# Computed substitutions in a helical minibinder against a Bacillaceae guanylyltransferase

## Starting design

The target was adenosylcobinamide-phosphate guanylyltransferase from Bacillaceae, an enzyme of cobalamin (vitamin B12) assembly; the sequence shown may be one domain of it. All structures and all changes in binding described here came from a computational model judging predicted interfaces, and nothing was measured.

Target sequence: MHFIVGGAFQGKRKWVCKHYGIRERKDIIWYNGYEGTYGEPDESISERIVVFEGLEAAIRRLPDLGYWGQLFWRWQEWERQCPGRTVVWIGTDITQGIVPIEQEDRLWRDVTGWCYQRLAEFCDRVDRIWCGLAERIK

Starting binder sequence: GIESLYEYLAEIFLEGLEERAEEEDDEIFEEALKEFEGKSIEEIAEIFSKSLSEEELEEALEFLDNDGDDIDAFEEAVSYFLYLIMNN

Here is the predicted structure of the unmutated complex.
């Protein structure tokens, strides 16, 4: 799996779309965590690339490290089962923003941080995006 | 002041969104525009000020100025700003 991380407004979507040629493909599933819920891996999925955008927003709706760890593992298994499958995760680095005062928002930041560490362990590749530039850190 | 910069961000973003909704005939931009049109500039700016640090405000302004013509970059901004207003 491939994990892309960086601050808001750093061009993460633009970079992923260019890197994978998303606009030129018809075998893509794009889950947008800012707009809705993520899908679960299913053997009936015929698409080759599955992208999860807005990971921090999805985690905010369910700040449960156990749940996310299992979901990351299940999508990794789906990727392994068929050559040419690729799972891509896009997360915003929320440690640079306004520090939340409410306990719920502090839990969200902590769980997101733990999820990102767990996901980086699962992924074969990790890129940090800053000002539209990618630094491969794994 | 800084509050007027949050209002400016809301203004330039909405202008860009309106243009793209008309030109691109894209459901994403039309749907987003409906959610923003339900709020005043002051309401949008207040949400942005609670959700974006001053550093993030500057980055957003630069991002829209430098990359706002790129459709993937602008869609990224749309998704994130829509998320901010729908959760406040």
């Amino acid at each position: 799996m491939h994990f892309i991380v960086g601050g808001a407004f750093q061009g993460k979507r633009k970079w992923v779309c260019k890197h994978y040629g998303i606009r030129e493909r018809k075998d893509i599933i794009w889950y947008n965590g800012y707009e809705g819920t993520y899908g679960e891996p299913d053997e009936s999925i015929s698409e080759r690339i599955v992208v999860f955008e807005g990971l921090e927003a999805a985690i905010r709706r369910l700040p449960d490290l156990g749940y996310w760890g299992q979901l990351f593992w299940r999508w990794q298994e789906w990727e392994r089962q068929c050559p040419g499958r690729t799972v891509v995760w896009i997360g915003t680095d929320i440690t640079q923003g306004i520090v939340p005062i409410e306990q719920e928002d502090r839990l969200w930041r902590d769980v997101t941080g733990w999820c990102y560490q767990r996901l980086a362990e699962f992924c074969d590749r990790v890129d940090r995006i800053w000002c539209g530039l990618a630094e491969r850190i794994k | 002041g800084i509050e007027s910069l949050y209002e400016y961000l809301a203004e330039i973003f909405l202008e860009g969104l309106e243009e793209r909704a008309e030109e691109e005939d894209d459901e994403i931009f039309e749907e987003a525009l409906k959610e923003f049109e339900g709020k005043s500039i002051e309401e949008i700016a207040e949400i942005f000020s609670k959700s974006l640090s001053e550093e993030e405000l500057e980055e957003a302004l630069e991002f829209l100025d430098n990359d706002g013509d790129d459709i993937d970059a602008f869609e990224e901004a749309v998704s994130y700003f829509l998320y901010l207003i729908m959760n406040n």

The starting design was an 88-residue helical minibinder, modelled with helices 4 and 5 and the loop between them against the target. Two kinds of surface met it there. One was greasy: target F9, in a loop, was covered by binder L52, A60, F63, Y80 and F81, while binder Y80, S79 and Y83 lay against target Y34. The other was basic: target K12, R13, K14 and R23 faced a row of binder acids. D67 paired with K14, D72 with R23, E75 with R13 and R23, and E76 with K12, while D70 lay against K14. E76 also hydrogen-bonded to the target backbone at K12 and R13, and S79 hydrogen-bonded to target R13 and N32.

Each trial below was compared with the baseline, meaning the best design up to that point.

## Trial 1: D70→W, D72→E and E76→N

The triple substitution D70→W, D72→E and E76→N was predicted to rank far worse, so the baseline stayed as it was. All three positions had faced the target's basic patch: D70 against K14, D72 paired with R23, and E76 paired with K12. The model did not settle on a trustworthy pose for the variant, so its new contacts cannot be described. Two acids were lost, which probably weakened the match to the lysines and arginines, but the three effects cannot be separated.

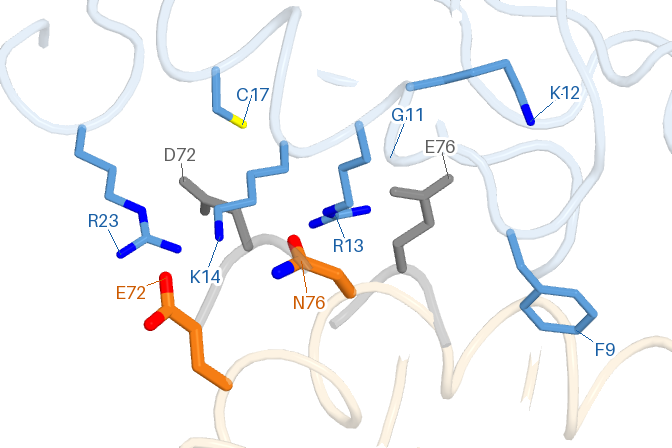
Close-up of E76→N and D72→E, with the old side chains in gray, the new ones in orange and target residues, including K12, R13, K14 and R23, in blue. These views use one predicted model apiece and draw its polar contacts as dashes; only those that persist from model to model count as bonds in the text.

## Trial 2: I71→E

I71→E, at the beginning of helix 5, was predicted to rank better and was carried forward into the baseline. I71 had only grazed target R23, whereas E71 lay against that arginine and formed a salt bridge with it. Opposite charge is the likely reason for the gain. Elsewhere, binder R20 paired with target E35, with I28 and F29 beside it, while L52 lost its contact with F9 and S79 its hydrogen bond to R13.

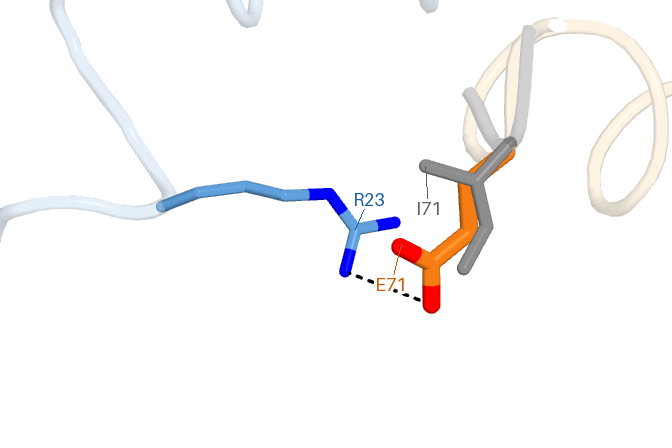
Close-up of I71→E beside target R23.

## Trial 3: A77→M

A77→M, in helix 5, was predicted to rank about the same, and the baseline was kept. A77 had made no steady contact with the target. The longer M77 reached F9, and L52 regained its own contact there. The added greasy contact brought no predicted benefit, perhaps because F9 was already well covered by its other neighbors.

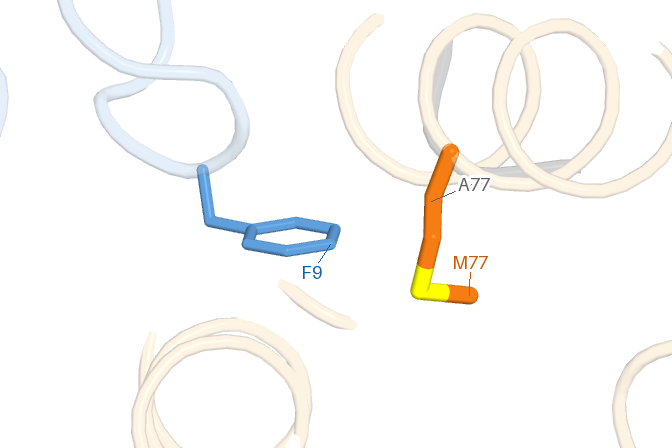
Close-up of A77→M beside target F9.

## Trial 4: E56→D

E56→D, in helix 4, made no real difference to the predicted ranking and was not adopted. Both the glutamate and the shorter aspartate only brushed target F9. The charge was unchanged and little contact was at stake, which fits the flat result.

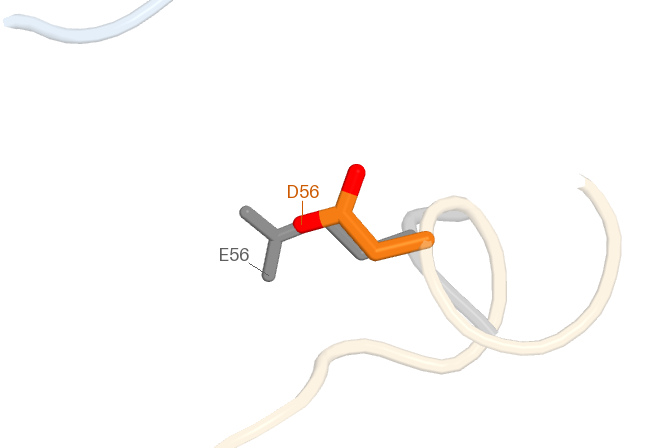
Close-up of E56→D, where no target residue is close enough to be drawn.

## Trial 5: F63→D

With F63→D, in the middle of helix 4, the design was predicted to rank far worse, and the baseline stood. F63 had packed against target F9 and G11; D63 merely grazed F9. The whole pose shifted, bringing binder E55 to target W130 and losing the contacts of R20, I28 and F29 with E35. A charged side chain is probably a poor partner for the greasy ring of F9.

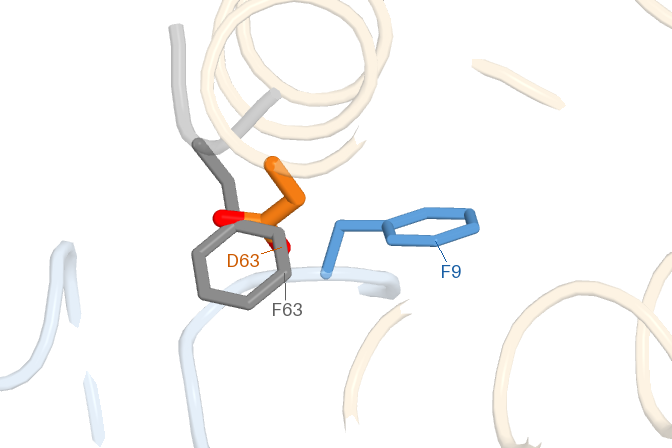
Close-up of F63→D near target F9, with the old binder laid onto the new pose.

## Trial 6: E30→K

E30→K, in helix 2, was predicted to rank level with the baseline, which was retained. Neither the glutamate nor the lysine made a steady contact with the target. Reversing the charge here probably mattered little because no target residue was near enough to respond.

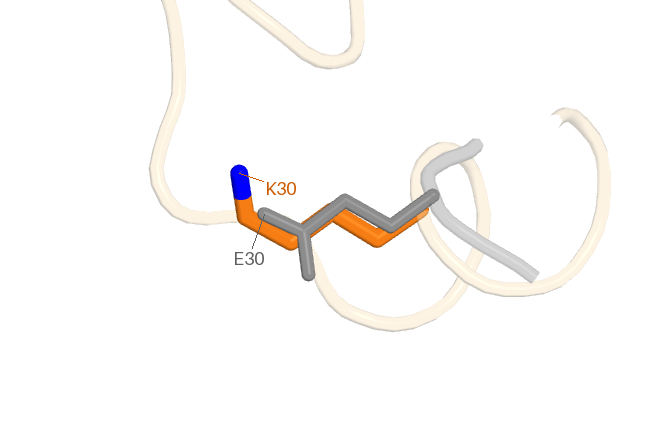
Close-up of E30→K, where no target residue is close enough to be drawn.

## Trial 7: E56→D, E59→A and F63→M

Together, E56→D, E59→A and F63→M, all in helix 4, were predicted to rank better, and all three joined I71→E in the baseline. M63 kept the packing on target F9 but not on G11. A59 now packed on F9, which E59 had only grazed, and D56 still did no more than brush the loop. L52 returned to F9, D70 paired with K14, and S79 regained its hydrogen bond to R13, while the contacts with E35 disappeared. Replacing an acid with a small, uncharged side chain beside F9 may have helped, but the trial does not show which substitution mattered most.

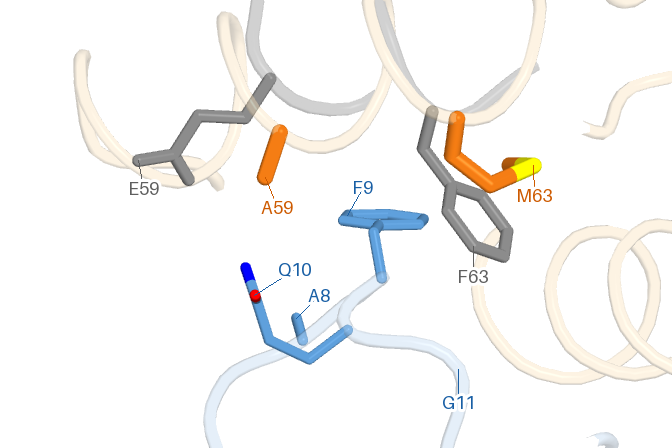
Close-up of F63→M and E59→A around target A8, F9, Q10 and G11.

## Trial 8: F81→M

F81→M, in helix 5, was predicted to rank worse, leaving the baseline in place. Both side chains packed on target F9, so that contact alone does not explain the drop. The loss of an aromatic ring beside F9 may have contributed. Other contacts went too: A59 with F9, the D70 salt bridge with K14, and the S79 hydrogen bond to R13. R20 and F29 returned to E35.

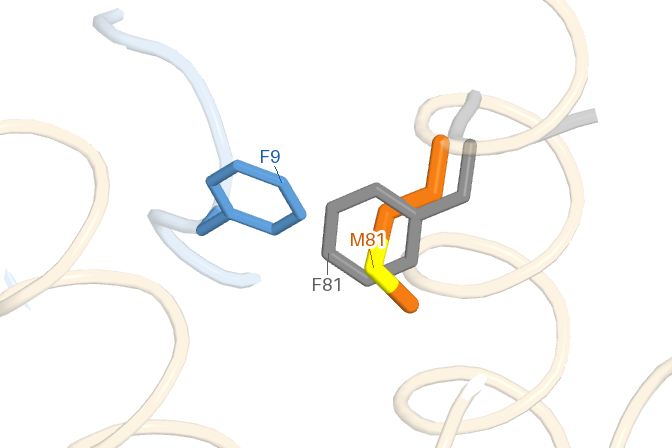
Close-up of F81→M beside target F9.

## Trial 9: S51→H, A73→D and E75→L

The combination of S51→H, A73→D and E75→L was predicted to rank worse and was set aside. Position 51, in helix 3, touched nothing on the target before or after. In helix 5, D73 settled against K14, but L75 kept only packing on R13 where E75 had paired with both R13 and R23. Salt bridges from D67 to K14 and from E76 to K12 were also lost. The net loss of charge pairing is a plausible cause, though the trial does not divide the blame.

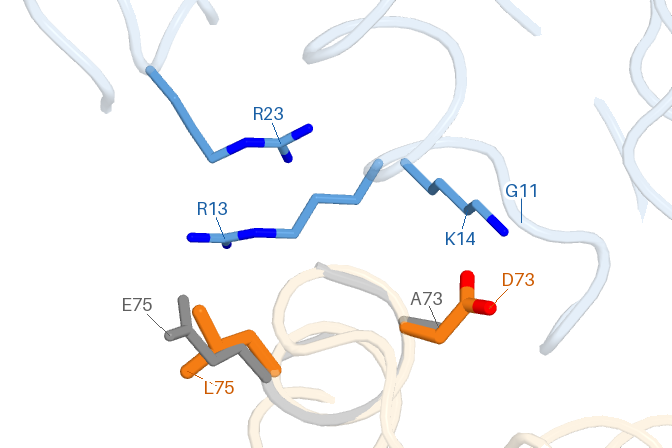
Close-up of E75→L and A73→D near target G11, R13, K14 and R23.

## Trial 10: E75→L

On its own, E75→L was also predicted to rank worse, and the baseline was unchanged. E75 had bridged target R13 and R23; L75 packed on R13 and no longer engaged R23. Leucine carries no charge to answer the two arginines, which is the likely reason. E76 moved away from the like-charged target E53, yet that apparent relief did not offset the rest.

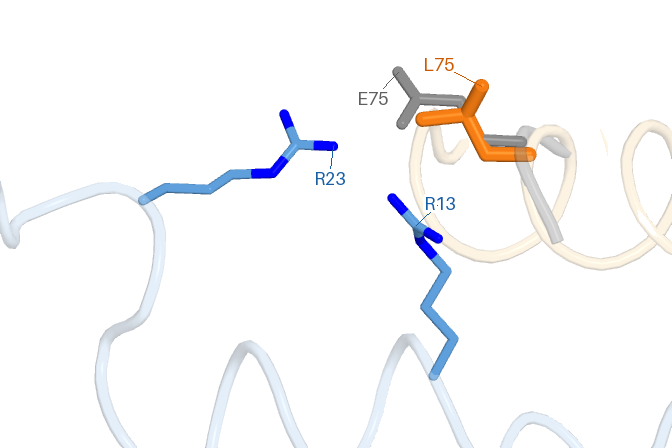
Close-up of E75→L between target R13 and R23.

## Trial 11: D67→N, Y80→I and F81→M

D67→N, Y80→I and F81→M together were predicted to rank far worse, so none was adopted. N67 still hydrogen-bonded to target K14 but could not form the salt bridge made by D67. I80 kept its packing on F9 and Y34, and M81 stayed on F9. The E76 salt bridge with K12 was lost as well. Weaker charge pairing and fewer aromatic rings may both have counted, but their shares are unknown.

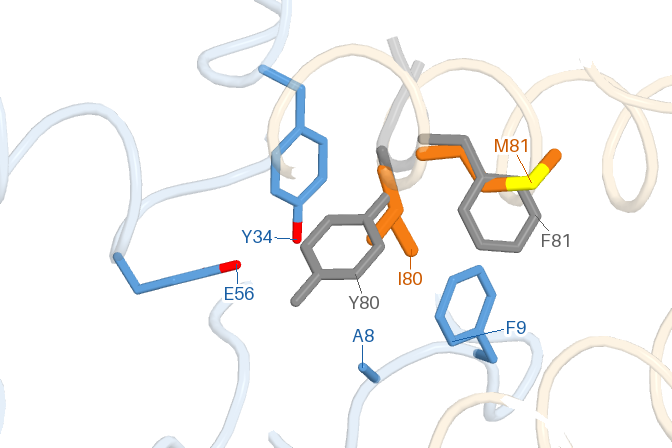
Close-up of Y80→I and F81→M near target A8, F9, Y34 and E56.

## Trial 12: D70→E

D70→E, in the loop before helix 5, was predicted to rank far worse, and the baseline held. D70 had packed on target K14 and paired with it; E70 made no steady contact at all. Since the charge was the same, the longer side chain probably did not fit this spot. The E76 salt bridge with K12 also disappeared.

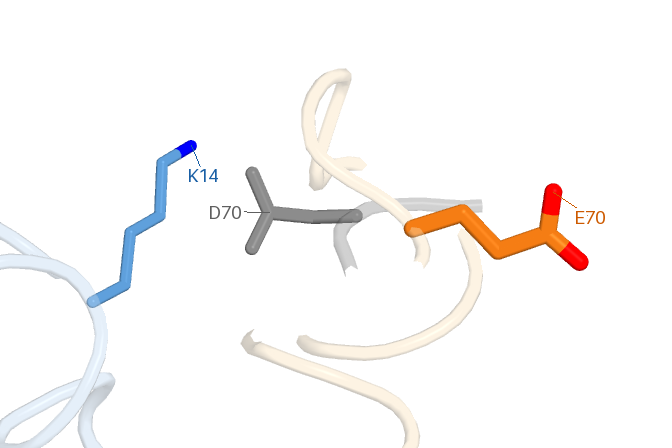
Close-up of D70→E near target K14.

## Trial 13: S51→H, A77→M and Y80→I

S51→H, A77→M and Y80→I in combination were predicted to rank worse and were not carried forward. H51 remained clear of the target, M77 gained packing on F9, and I80 held the same two neighbors as Y80, F9 and Y34. The direct contacts therefore do not account for the decline. Salt bridges from D70 to K14 and from E76 to K12 were lost, which may be part of the answer.

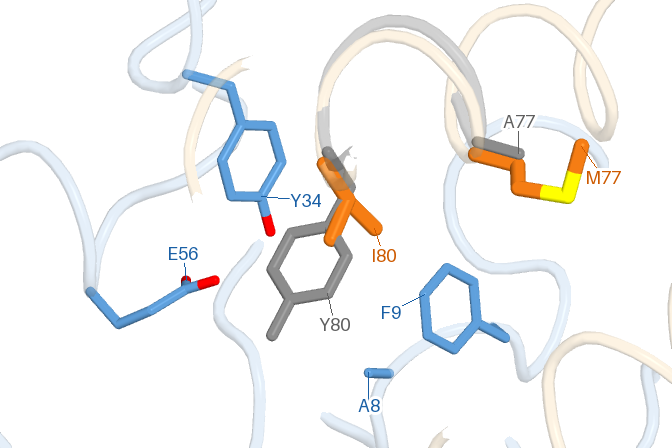
Close-up of Y80→I and A77→M near target A8, F9, Y34 and E56.

## Trial 14: D67→T, D72→S and E76→A

Substituting D67→T, D72→S and E76→A was predicted to rank far worse, and the baseline remained. The three acids had paired with target K14, R23 and K12 respectively. The variant gave no dependable pose, so its contacts cannot be read. Removing three negative charges from a basic surface is the likely problem, with no way to rank the three.

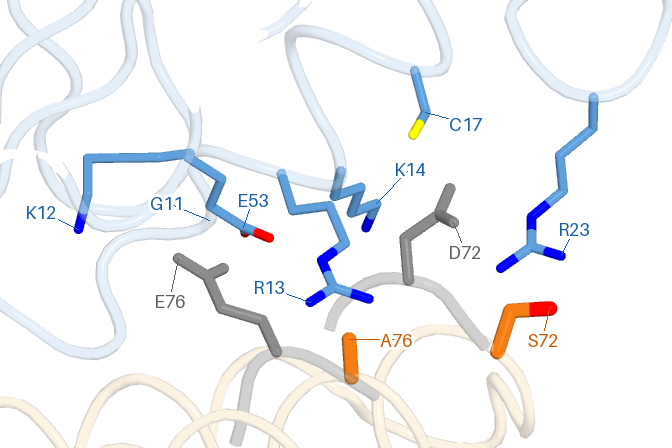
Close-up of E76→A and D72→S among target residues including K12, R13, K14 and R23, with the variant laid onto the earlier design's pose.

## Trial 15: D72→E, E75→F and E76→Y

D72→E, E75→F and E76→Y, all in helix 5, were predicted to rank far worse as a set, and the baseline was kept. D72 retained its charge type but became longer, while the other two positions exchanged acids for aromatic rings. Again the model offered no reliable pose. Losing the partners of target K12, R13 and R23 probably hurt, although the individual effects are hidden.

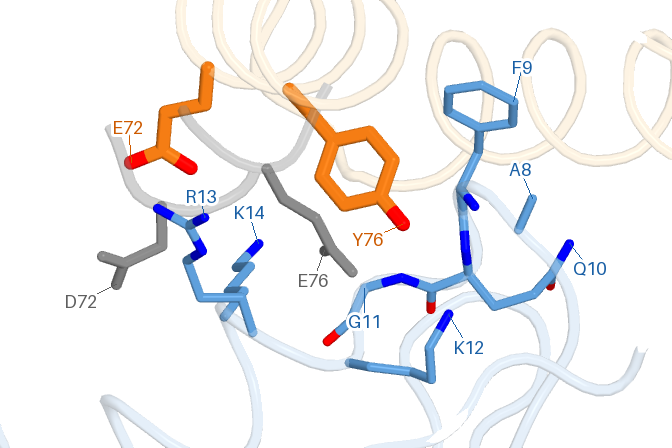
Close-up of E76→Y and D72→E among target residues including F9, K12, R13 and K14, with the variant laid onto the earlier design's pose.

## Trial 16: D67→H

D67→H, in helix 4, was predicted to rank worse, and the baseline did not change. D67 had formed a salt bridge with target K14, which H67 scarcely met. Histidine has no negative charge to offer a lysine, the probable reason for the decline. A59 also lost its packing on F9.

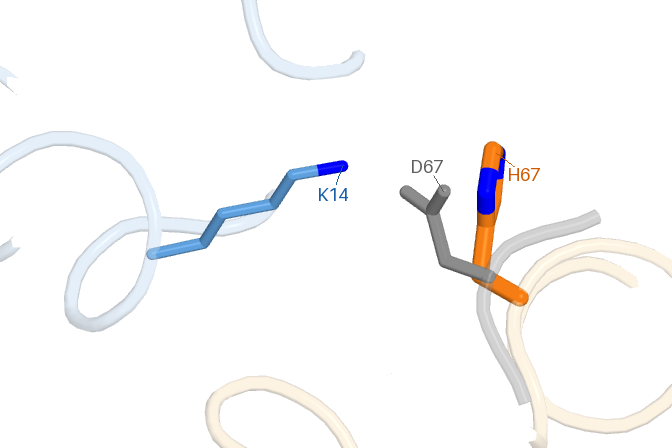
Close-up of D67→H beside target K14.

## Trial 17: L52→F, E55→D and E75→R

The set L52→F, E55→D and E75→R was predicted to rank worse and was rejected. F52 kept the packing on target F9, and D55 lost only a marginal touch on Q96. R75, however, sat close to the like-charged R13 and no longer paired with R23. That reversal of charge is a likely contributor, but A59 and M63 also came away from F9, so the cause is not isolated.

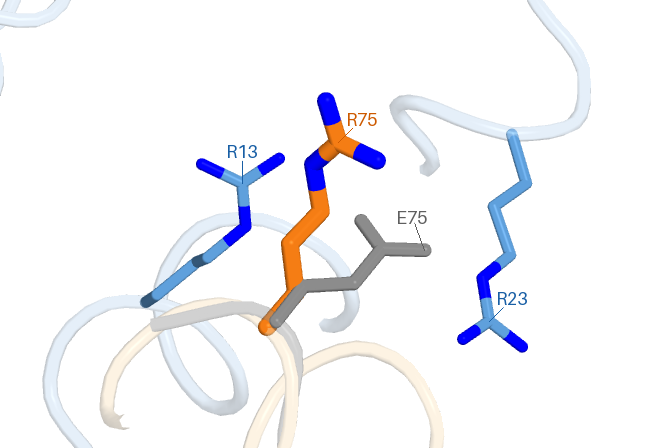
Close-up of E75→R near target R13 and R23.

## Overall best design

The best design carried four substitutions, E56→D, E59→A, F63→M and I71→E, and was predicted to rank far better than the starting design.

Final binder sequence: GIESLYEYLAEIFLEGLEERAEEEDDEIFEEALKEFEGKSIEEIAEIFSKSLSEEDLEAALEMLDNDGDDEDAFEEAVSYFLYLIMNN

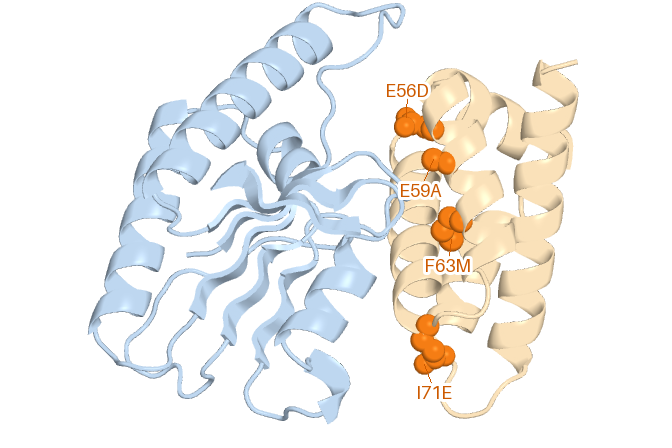
The whole final complex, with the target in pale blue, the binder in pale orange and the side chains that differ from the start as orange spheres.

## What this target wants from a binder

The predictions favor acids opposite the target's basic patch. The clearest evidence is at single positions. E75, between R13 and R23, ranked worse as leucine; D67, facing K14, ranked worse as histidine; and D70, also at K14, ranked far worse as glutamate, so length matters there as well as charge. Adding E71 near R23 was favorable. D72 and E76 look important too, but they were changed only in combinations, all of which ranked far worse.

Around target F9, the predictions favor uncharged, greasy side chains. Aspartate at position 63 was strongly unfavorable, while methionine there belonged to a successful set that also placed alanine at 59. Phenylalanine was preferred over methionine at 81. Y80, which spans F9 and Y34, is best kept, although isoleucine was tried there only alongside other changes. Extra bulk at 77 gained contact without a better ranking.

Some things mattered little. Positions 30 and 56 tolerated the single substitutions tried, and contacts with target E35 came and went in better and worse designs alike. What to avoid is removing or reversing the acids that face the lysines and arginines, or placing a charge against F9.